Stepwise edits to a 94-residue minibinder against a Streptomyces serine protease

The target is a serine protease from Streptomyces, possibly shown as only one domain.

Target sequence: MKTVGAGLTAAALLLLAGATPSAHADTGNWLMLSVSHGENTTAGTEDGTLLRCDPPGGGHPHAEEACAQLSQADGRITALPAEDALCPMIYAPVTAHAEGMWRDRPVTWTETFPNTCTLRAHTGALFALDGT

Starting binder sequence: SRRRRLREYQRRYLEAIERKAAEAGLTEEETEEIKRVVYDVYLEELSYPPDEPPEPDPENYGKKGEKEGEVVGVVDPEEDARRLVEAVKERRRR

Computed backbone of the complex, before any changes:
């Protein structure tokens, strides 16, 4: 069987198959994160911040802490420990959005908060996207 | 204008915090902590253009907050300053 020379695309395909799309799906720990001003996300603000976990990374300024908190909540943003934070009663709404994968589970979450203080209180380091 | 009203409220909040924190015997660090959270919320809100978006209706605030419980509308800076100072005092005694 010497006709495989023209079929060397199979070898290239094997290299691509070995090159990891499956590995990301099996061990995917990443979220694309964004915060929008107002009560809705906007299409023009798709400049999200990538968080990778295991190991912590991406473009997130607090990746280590964000990943640790997210891991404690098993990737469930609604289960992040809410702080009893000192927040002013000022309505200046922000909408947070997360989309990605946590250990083979797709994650999609969007929530509007009365202000950035309450967002940070409910999400900890996860949505601390400006290096603060 | 919306921007002028926001700056007026910010000034009133910060002044009320200073006064009420002093009356309650808070430390300078505790006082600055309270001022910082108020300052940061106003700093973000003041960064938006005056005509974008319109100031949210406090009535809509209630609709969103029903899901979260203690959502608040626009409040008097003096009342909120007292609340924040008292919360820090309660936190200390824990």
């Amino acid at each position: 069987m010497k006709t495989v020379g023209a079929g060397l695309t199979a070898a290239a395909l094997l290299l691509l198959a070995g090159a990891t799309p499956s590995a990301h799906a099996d061990t995917g720990n990443w979220l694309m994160l964004s915060v929008s001003h107002g009560e809705n996300t906007t299409a023009g603000t798709e400049d999200g911040t990538l968080l990778r976990c295991d190991p912590p990374g991406g473009g997130h300024p607090h990746a280590e802490e964000a990943c640790a908190q997210l891991s404690q909540a098993d990737g469930r943003i609604t289960a992040l420990p809410a702080e009893d934070a000192l927040c002013p009663m000022i309505y200046a709404p922000v909408t947070a959005h997360a989309e990605g994968m946590w250990r083979d589970r797709p994650v999609t979450w969007t929530e509007t908060f009365p202000n950035t203080c309450t967002l940070r209180a409910h999400t900890g380091a996860l949505f601390a996207l400006d290096g603060t | 204008s919306r921007r002028r009203r926001l700056r007026e409220y910010q000034r009133r909040y910060l002044e009320a915090i200073e006064r009420k924190a002093a009356e309650a015997g808070l430390t300078e660090e505790e006082t600055e902590e309270i001022k910082r959270v108020v300052y940061d919320v106003y700093l973000e809100e003041l960064s938006y253009p005056p005509d974008e978006p319109p100031e949210p209706d406090p009535e809509n605030y209630g609709k969103k907050g029903e899901k979260e419980g203690e959502v608040v509308g626009v409040v008097d800076p003096e009342e909120d300053a007292r609340r924040l100072v008292e919360a820090v005092k309660e936190r200390r005694r824990r």

The structures are computed models, and every effect on binding comes from a structure prediction model's scoring of the interface, not from an experiment.

1. Step 1 applies edits E45S (helix 2) and L84R (helix 3) to the starting design. The result is much less likely to bind, by the model, so the starting design remains the current lead. There, binder E45 rests against target A92, and binder L84 sits on target L86 and P88. With both edits the model finds no reliable placement for the binder, so no new contacts can be read. A likely factor is the charge of arginine, which suits a nonpolar patch poorly, but E45S may contribute too.

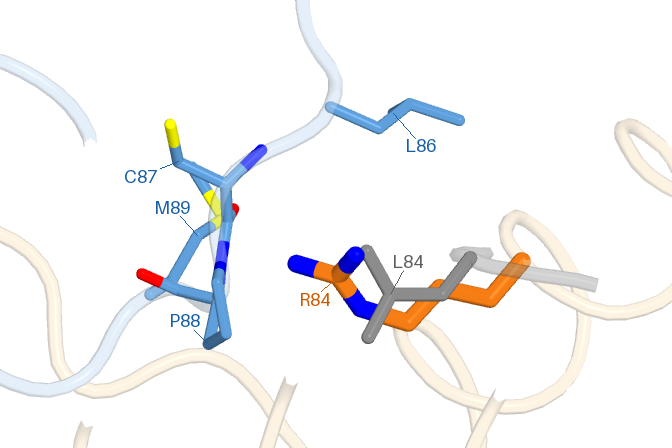
Close-up of edit L84R, with the old side chain in gray, the new one in orange and target residues L86, C87, P88 and M89 in blue. Only one of the repeated predictions is pictured each time, with dashes for its possible hydrogen bonds; the text follows the consensus of the predictions, so the two can differ.

2. Step 2 combines edits Y13H (helix 1) and E68G (a loop). The calculation favors the pair, which becomes the current lead. Position 13 contacts target I90 both before and after, as tyrosine and then as histidine, while position 68 has no lasting contact with the target in either form. The one gain is elsewhere: binder D80 now also touches target P88. These contacts explain little of the improvement, and the two edits cannot be separated.

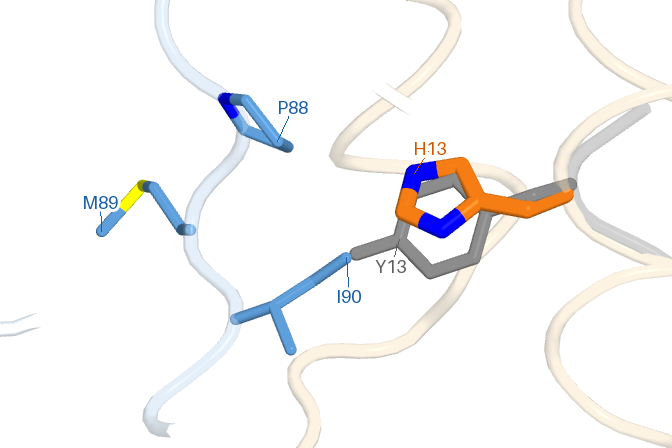
Close-up of edit Y13H, with target residues P88, M89 and I90.

3. Step 3 brings three edits: E66R and G73F in loops, and P77I in helix 3. Predicted affinity is higher, and all three are carried forward in the current lead. G73 only grazes target M89, whereas F73 lies against target I90 and A92. The binder also shifts, and its V75 now reaches I90. Positions 66 and 77 have no lasting target contact before or after. The large nonpolar ring of F73 plausibly helps by covering a surface that glycine leaves bare, though no variant isolates it.

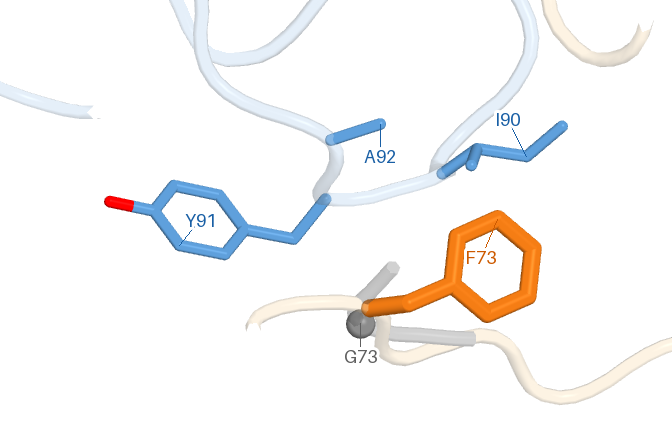
Close-up of edit G73F, the old binder laid onto the new pose, with target residues I90, Y91 and A92.

4. Step 4 takes edits H13Y and G68E together, restoring the starting residues at both positions. Predicted binding is weaker, and the current lead keeps H13 and G68. Y13 still contacts target I90, and E68 touches nothing on the target. The changes lie in the shifted pose: binder E45 loses its hydrogen bond to target H37, E44 leaves T116, and Y42 moves from I90 to H37. In return, the backbone of binder D40 bonds to T116, and L43 meets I90. The lost polar contacts may outweigh the new ones.

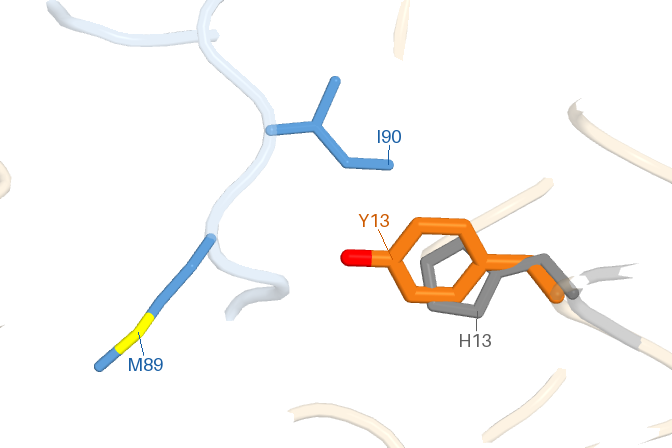
Close-up of edit H13Y, with target residues M89 and I90.

5. Step 5 pairs edit V74M, in a loop, with K89L, in helix 3. The pair is predicted to strengthen binding and enters the current lead. Binder V74 and target Y91 share a backbone-to-backbone hydrogen bond. M74 keeps it and adds side-chain contact with Y91. Position 89 touches no target residue in either form, and nearby V88 loses its contact with target L86. Methionine's longer nonpolar side chain probably helps to cover Y91, but K89L was not tested apart from it.

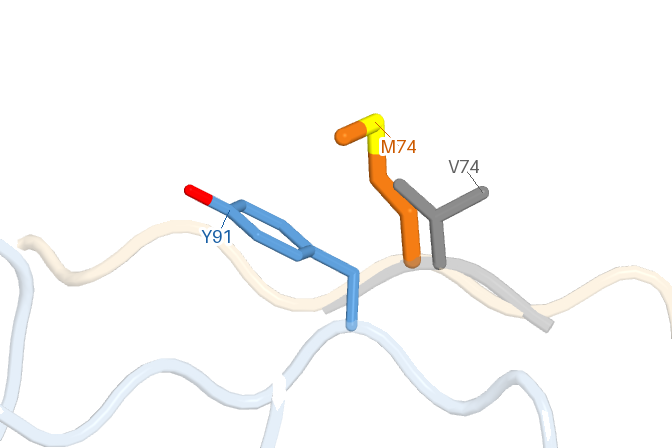
Close-up of edit V74M, with target residue Y91.

6. Step 6 tests edits E44Y (helix 2) and D80S (helix 3). By the model, binding is about as likely as before, and the current lead stays unchanged. Binder E44 forms a salt bridge with target K2 and touches T116, but it also lies near the negative charge of target D130. Y44 gives up K2, keeps T116 and gains V94. S80 retains the hydrogen bond to the backbone of M89 but loses P88, while binder V72 meets P93. New nonpolar contact at position 44 may roughly repay the lost charge pairing.

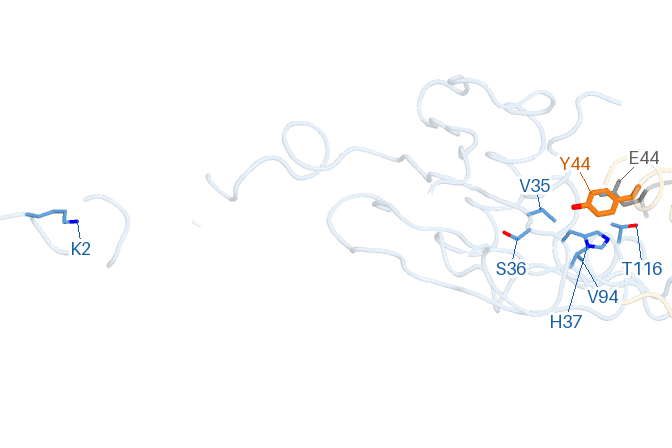
Close-up of edit E44Y, with target residues K2, V35, S36, H37, V94 and T116.

7. Step 7 makes edits R2S (helix 1) and E45F (helix 2). Together they are predicted to weaken binding, and the current lead is kept. R2 has only a slight contact with target H37, which S2 loses. E45 bonds to H37 and rests against it, while F45 turns to target A92 instead. Binder E44 picks up a hydrogen bond to H37 and moves away from D130, evidently without full compensation. Phenylalanine's side chain cannot hydrogen-bond to H37 as glutamate's does, which may be part of the cost.

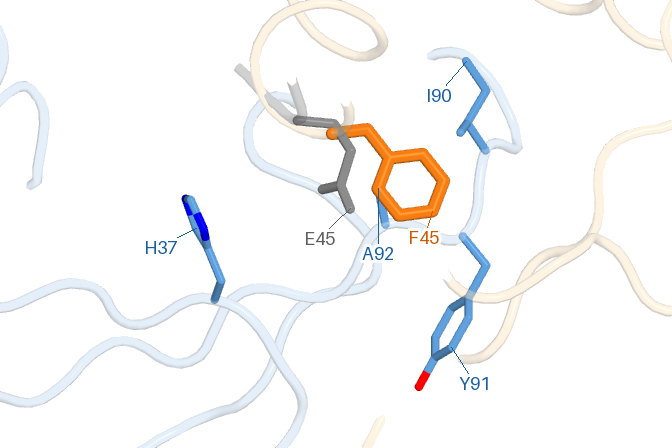
Close-up of edit E45F, with target residues H37, I90, Y91 and A92.

8. Step 8 introduces edits V72A (a loop) and A87L (helix 3). The calculation disfavors them, and the current lead holds. V72 covers target Y91, but A72 has no lasting contact, probably because alanine is too small. L87 turns a faint touch on target L86 into firm contact, and binder V88 joins it there. Against that, binder V37 loses P88, V71 loses H37, and M74 loses its backbone bond with Y91.

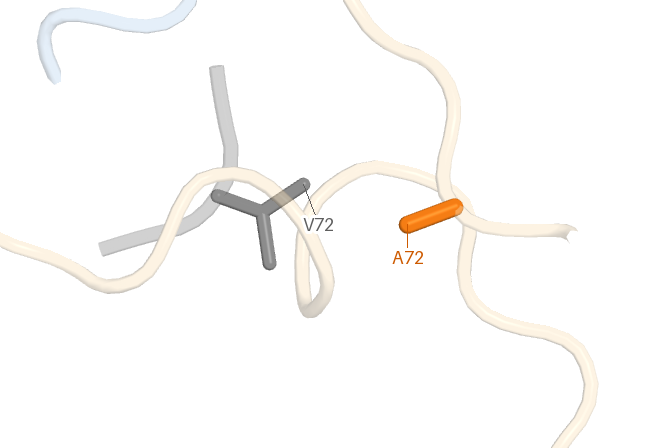
Close-up of edit V72A, the old binder laid onto the new pose, with no target residue close enough to be drawn.

9. Step 9 changes three neighbors: edits E44A and E45L in helix 2, and Y48R in the following loop. Predicted affinity is much lower, and none of the three is adopted. A44 loses target K2 and T116. L45 exchanges H37 for A92. R48 gives up K2 but bonds to H37 and to the backbone of P93. The pose shifts; binder V88 gains L86, while V37, V71 and V72 lose P88, H37 and Y91 respectively. Removing two negative charges beside the positive K2 is a plausible cost, though the edits cannot be ranked.

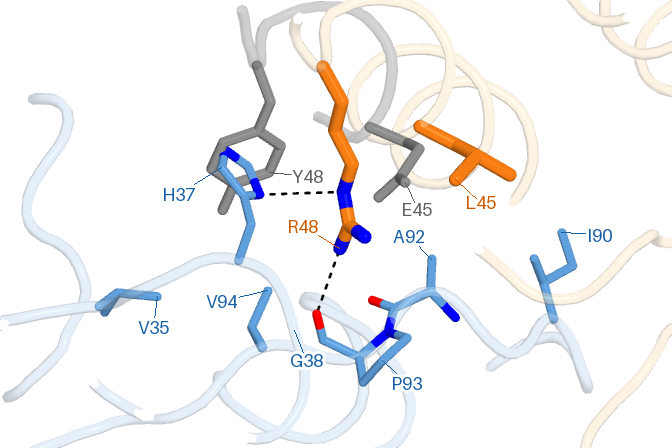
Close-up of edits Y48R and E45L, with target residues V35, H37, G38, I90, A92, P93 and V94.

10. Step 10 joins edits E33I and E45D, both in helix 2, with F73Y in a loop. The trio is less likely to bind, by the model, and the current lead stands. I33 loses the contact E33 makes with target L86. D45 touches A92 instead of H37, and Y73 leaves I90 and A92 for a faint touch on Y91. Binder R91 gains L86 and a hydrogen bond to the backbone of target D84, but binder V71 and V72 lose H37 and Y91. At position 45, aspartate keeps the charge but is shorter, which may limit its reach to H37.

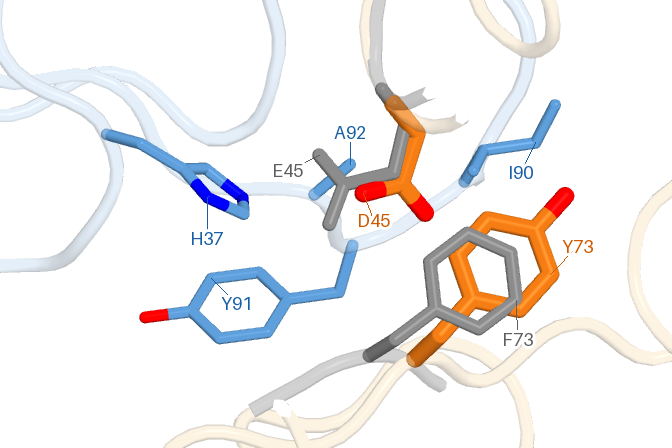
Close-up of edits F73Y and E45D, with target residues H37, I90, Y91 and A92.

11. Step 11 places edits V72W and F73M side by side in one loop. Predicted binding is much weaker, so V72 and F73 remain in the current lead. W72 gains contact, touching target I90 as well as Y91 and forming a backbone-to-backbone bond with Y91. M73, however, drops I90 and A92 for a slight touch on M89. As the pose shifts, binder V37 loses P88, V71 loses H37, and M74 loses its backbone bond with Y91. Tryptophan's bulk may disturb this loop, but that remains a guess.

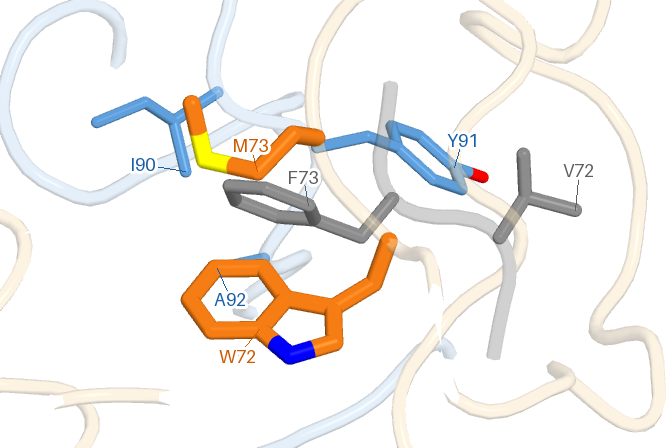
Close-up of edits V72W and F73M, the old binder laid onto the new pose, with target residues I90, Y91 and A92.

12. Step 12 consists of edits V71E (a loop) and D80G (helix 3). The calculation sees almost no difference, and the current lead is retained. V71 rests on target H37 and G38, and E71 on neither. D80 touches P88 and M89 and bonds to the backbone of M89; G80, lacking a side chain to do this, only brushes M89. The contacts do not explain why so much can be lost at so little predicted cost.

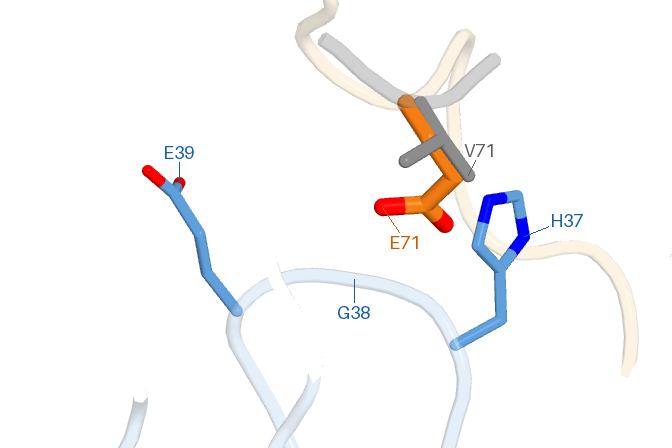
Close-up of edit V71E, with target residues H37, G38 and E39.

13. Step 13 sets edit V71L, in a loop, beside L84Q, in helix 3. The two are predicted to weaken binding, and the current lead does not change. L71 keeps target H37 but loses G38. Q84 keeps L86 but loses P88. Binder V72 gains P93, and E44 no longer sits near D130. Glutamine's polar end is probably a poorer match than leucine for the nonpolar L86 and P88, although V71L may share the blame.

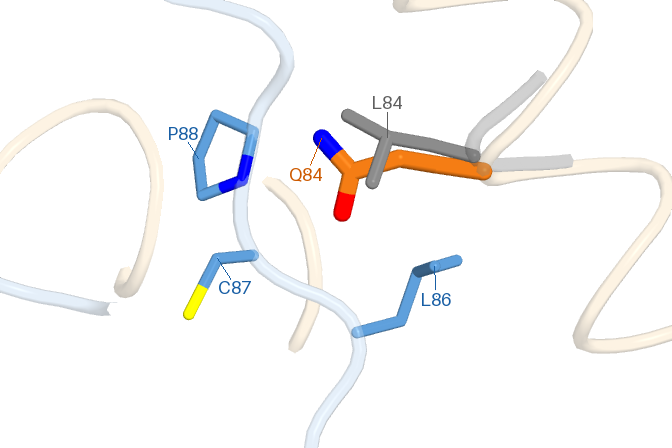
Close-up of edit L84Q, with target residues L86, C87 and P88.

14. Step 14 combines edits R2L (helix 1), D80I and L84F (both helix 3). By the model, this version is far less likely to bind, and the current lead is untouched. In that lead, R2 grazes target H37, D80 holds P88 and M89, and L84 covers L86 and P88. With the edits, the model cannot place the binder reliably. L84F stays nonpolar, so polarity is no explanation there, and the contacts cannot show which edit does the harm.

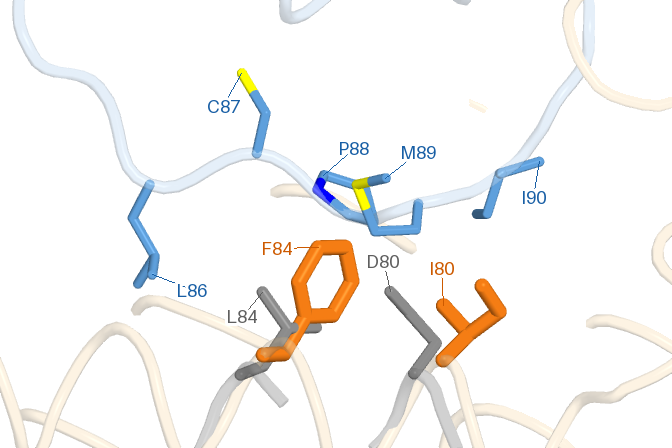
Close-up of edits L84F and D80I, laid onto the earlier design's pose, with target residues L86, C87, P88, M89 and I90.

15. Step 15 alters adjacent loop positions with edits F73W and M74L. Predicted affinity is lower, and the current lead keeps F73 and M74. W73 forms a backbone-to-backbone bond with target Y91 but no longer covers I90 and A92. L74 loses Y91 and barely reaches M89. The pose shifts: binder P56 and Y61 now meet Y91 and V37 meets C117, while V71 loses H37 and E44 moves away from D130. Both new residues are nonpolar, so a poorer fit of size or shape is the likelier reason.

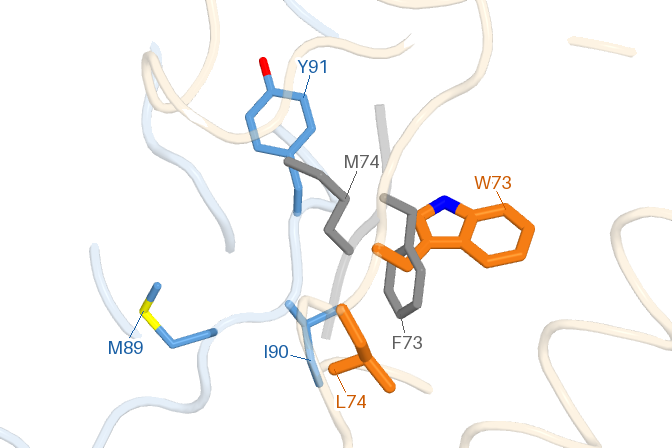
Close-up of edits F73W and M74L, the old binder laid onto the new pose, with target residues M89, I90 and Y91.

16. Step 16 tries edits E33L (helix 2) and F73Y (a loop). The calculation disfavors this pair, leaving the current lead in place. L33 has a fainter hold on target L86 than E33, and Y73 keeps A92 but loses I90. In the shifted pose, binder V37 gains C117, and R91 gains L86 and a bond to the backbone of D84. Binder V72 and the M74 side chain leave Y91, and L84 leaves L86. Tyrosine's added hydroxyl may suit the nonpolar I90 less well.

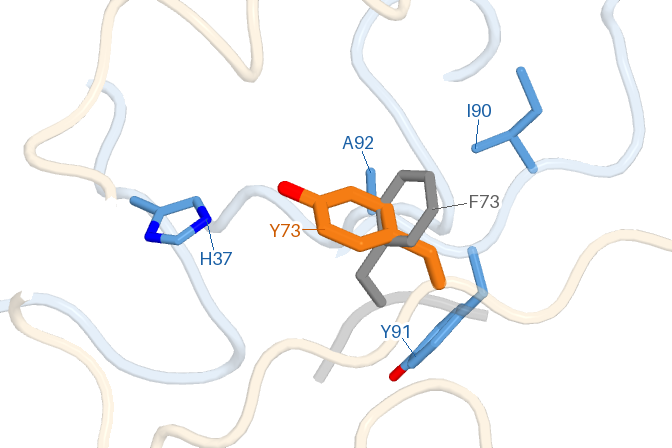
Close-up of edit F73Y, with target residues H37, I90, Y91 and A92.

17. Step 17 puts together edits Y42K (helix 2), F73Y (a loop) and D80E (helix 3). Binding is predicted to be much weaker, and the current lead survives intact. Y42 sits on target I90, while K42 only skims H37 and D130. Y73 has just a light touch on M89 and I90. E80 preserves every contact of D80. The pose shifts, costing binder H13 its contact with I90 and E44 its contact with T116; new contacts from D40, L46 and Y61 do not make up for this. Replacing an aromatic ring with a charged lysine beside nonpolar I90 is a plausible cause.

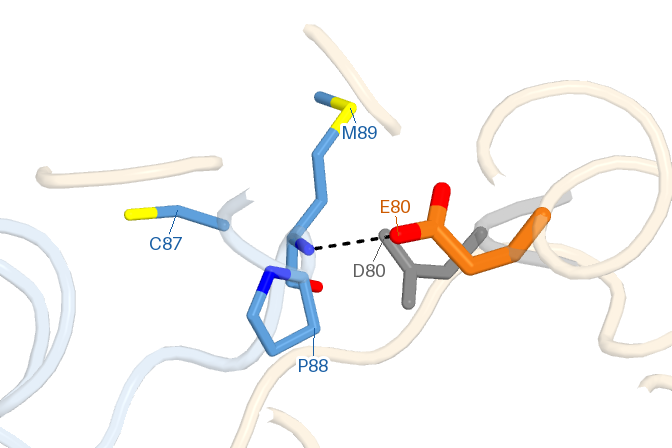
Close-up of edit D80E, with target residues C87, P88 and M89.

18. Step 18 shortens one acidic side chain and lengthens another, with edits E33D (helix 2) and D80E (helix 3). The model makes binding far less likely, and neither edit is carried forward. D33 loses target L86, perhaps because it is shorter, while E80 again keeps P88, M89 and the bond to M89's backbone. Binder V71, V72 and F73 lose H37, Y91 and I90, though F73 gains a backbone bond with Y91, V37 gains C117 and E70 gains H37. The size of the drop is not fully explained.

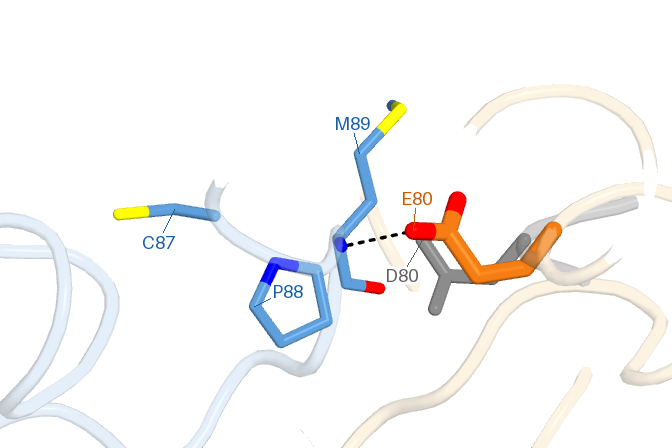
Close-up of edit D80E, with target residues C87, P88 and M89.

19. Step 19 makes edits E44L and S47A, both in helix 2. Predicted affinity falls sharply, and the current lead stands. L44 keeps target T116 but loses K2 and the salt bridge. A47 loses the hydrogen bond S47 makes to K2. Binder V71 and V72 also lose H37 and Y91. Neither new side chain can pair with the positive charge of K2, and unlike Y44, L44 gains no contact with V94 in exchange.

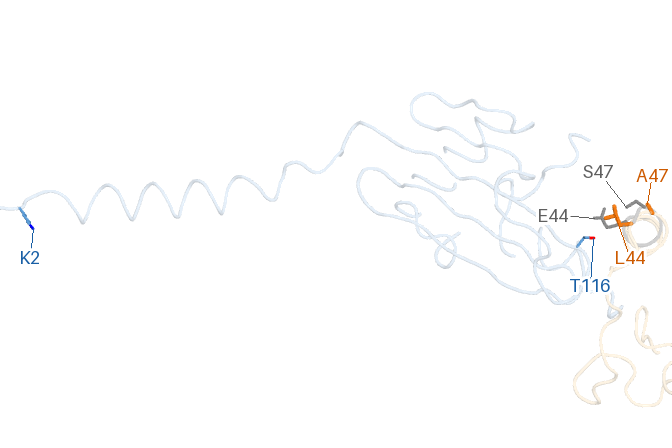
Close-up of edits E44L and S47A, with target residues K2 and T116.

The best design is therefore the lead from step 5, carrying Y13H, E66R, E68G, G73F, V74M, P77I and K89L. By the model, it is much more likely to bind than the starting design.

Final binder sequence: SRRRRLREYQRRHLEAIERKAAEAGLTEEETEEIKRVVYDVYLEELSYPPDEPPEPDPENYGKKGRKGGEVVFMVDIEEDARRLVEAVLERRRR

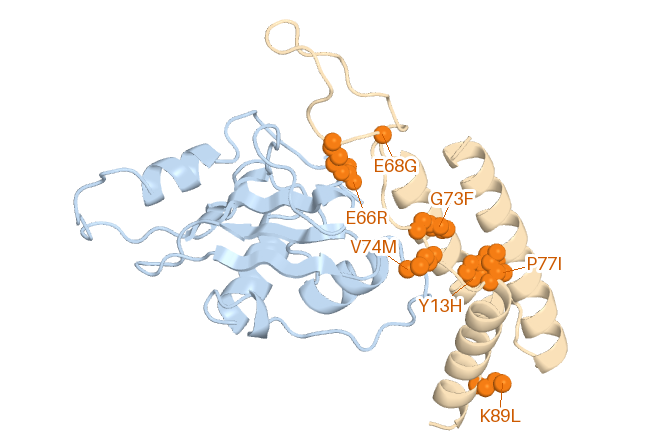
The whole final complex, with the target in pale blue, the binder in pale orange and the side chains that differ from the start as orange spheres.

What this target wants from a binder, as far as the predictions show, is a nonpolar core with polar contacts at its edge. Binder V37, V38, V41 and L84 cover the target's P88 and its neighbors. The valines were never edited, but arginine, glutamine and phenylalanine at 84 all appear in weaker combinations, so leucine is the safest choice there. Y42 and F73 cover I90. Lysine at 42, and tyrosine, methionine or tryptophan at 73, came only with losses. Valine at 72 and methionine at 74 suit Y91.

At the edge, the predictions favor glutamate at 45, facing H37, and at 33, beside L86; every replacement tried at either position came with weaker predicted binding. Position 44 should answer K2 with a negative charge, or perhaps with tyrosine, which held level alongside D80S. Alanine and leucine there accompanied large drops. Positions 71 and 80 look more forgiving, since V71E with D80G changed almost nothing. Histidine at 13 is favored over tyrosine, though always tested together with position 68.

The main things to avoid are charge against the L86, P88 and I90 surface, and loss of the partners of K2 and H37. Because every step combined edits, these remain preferences to test one at a time.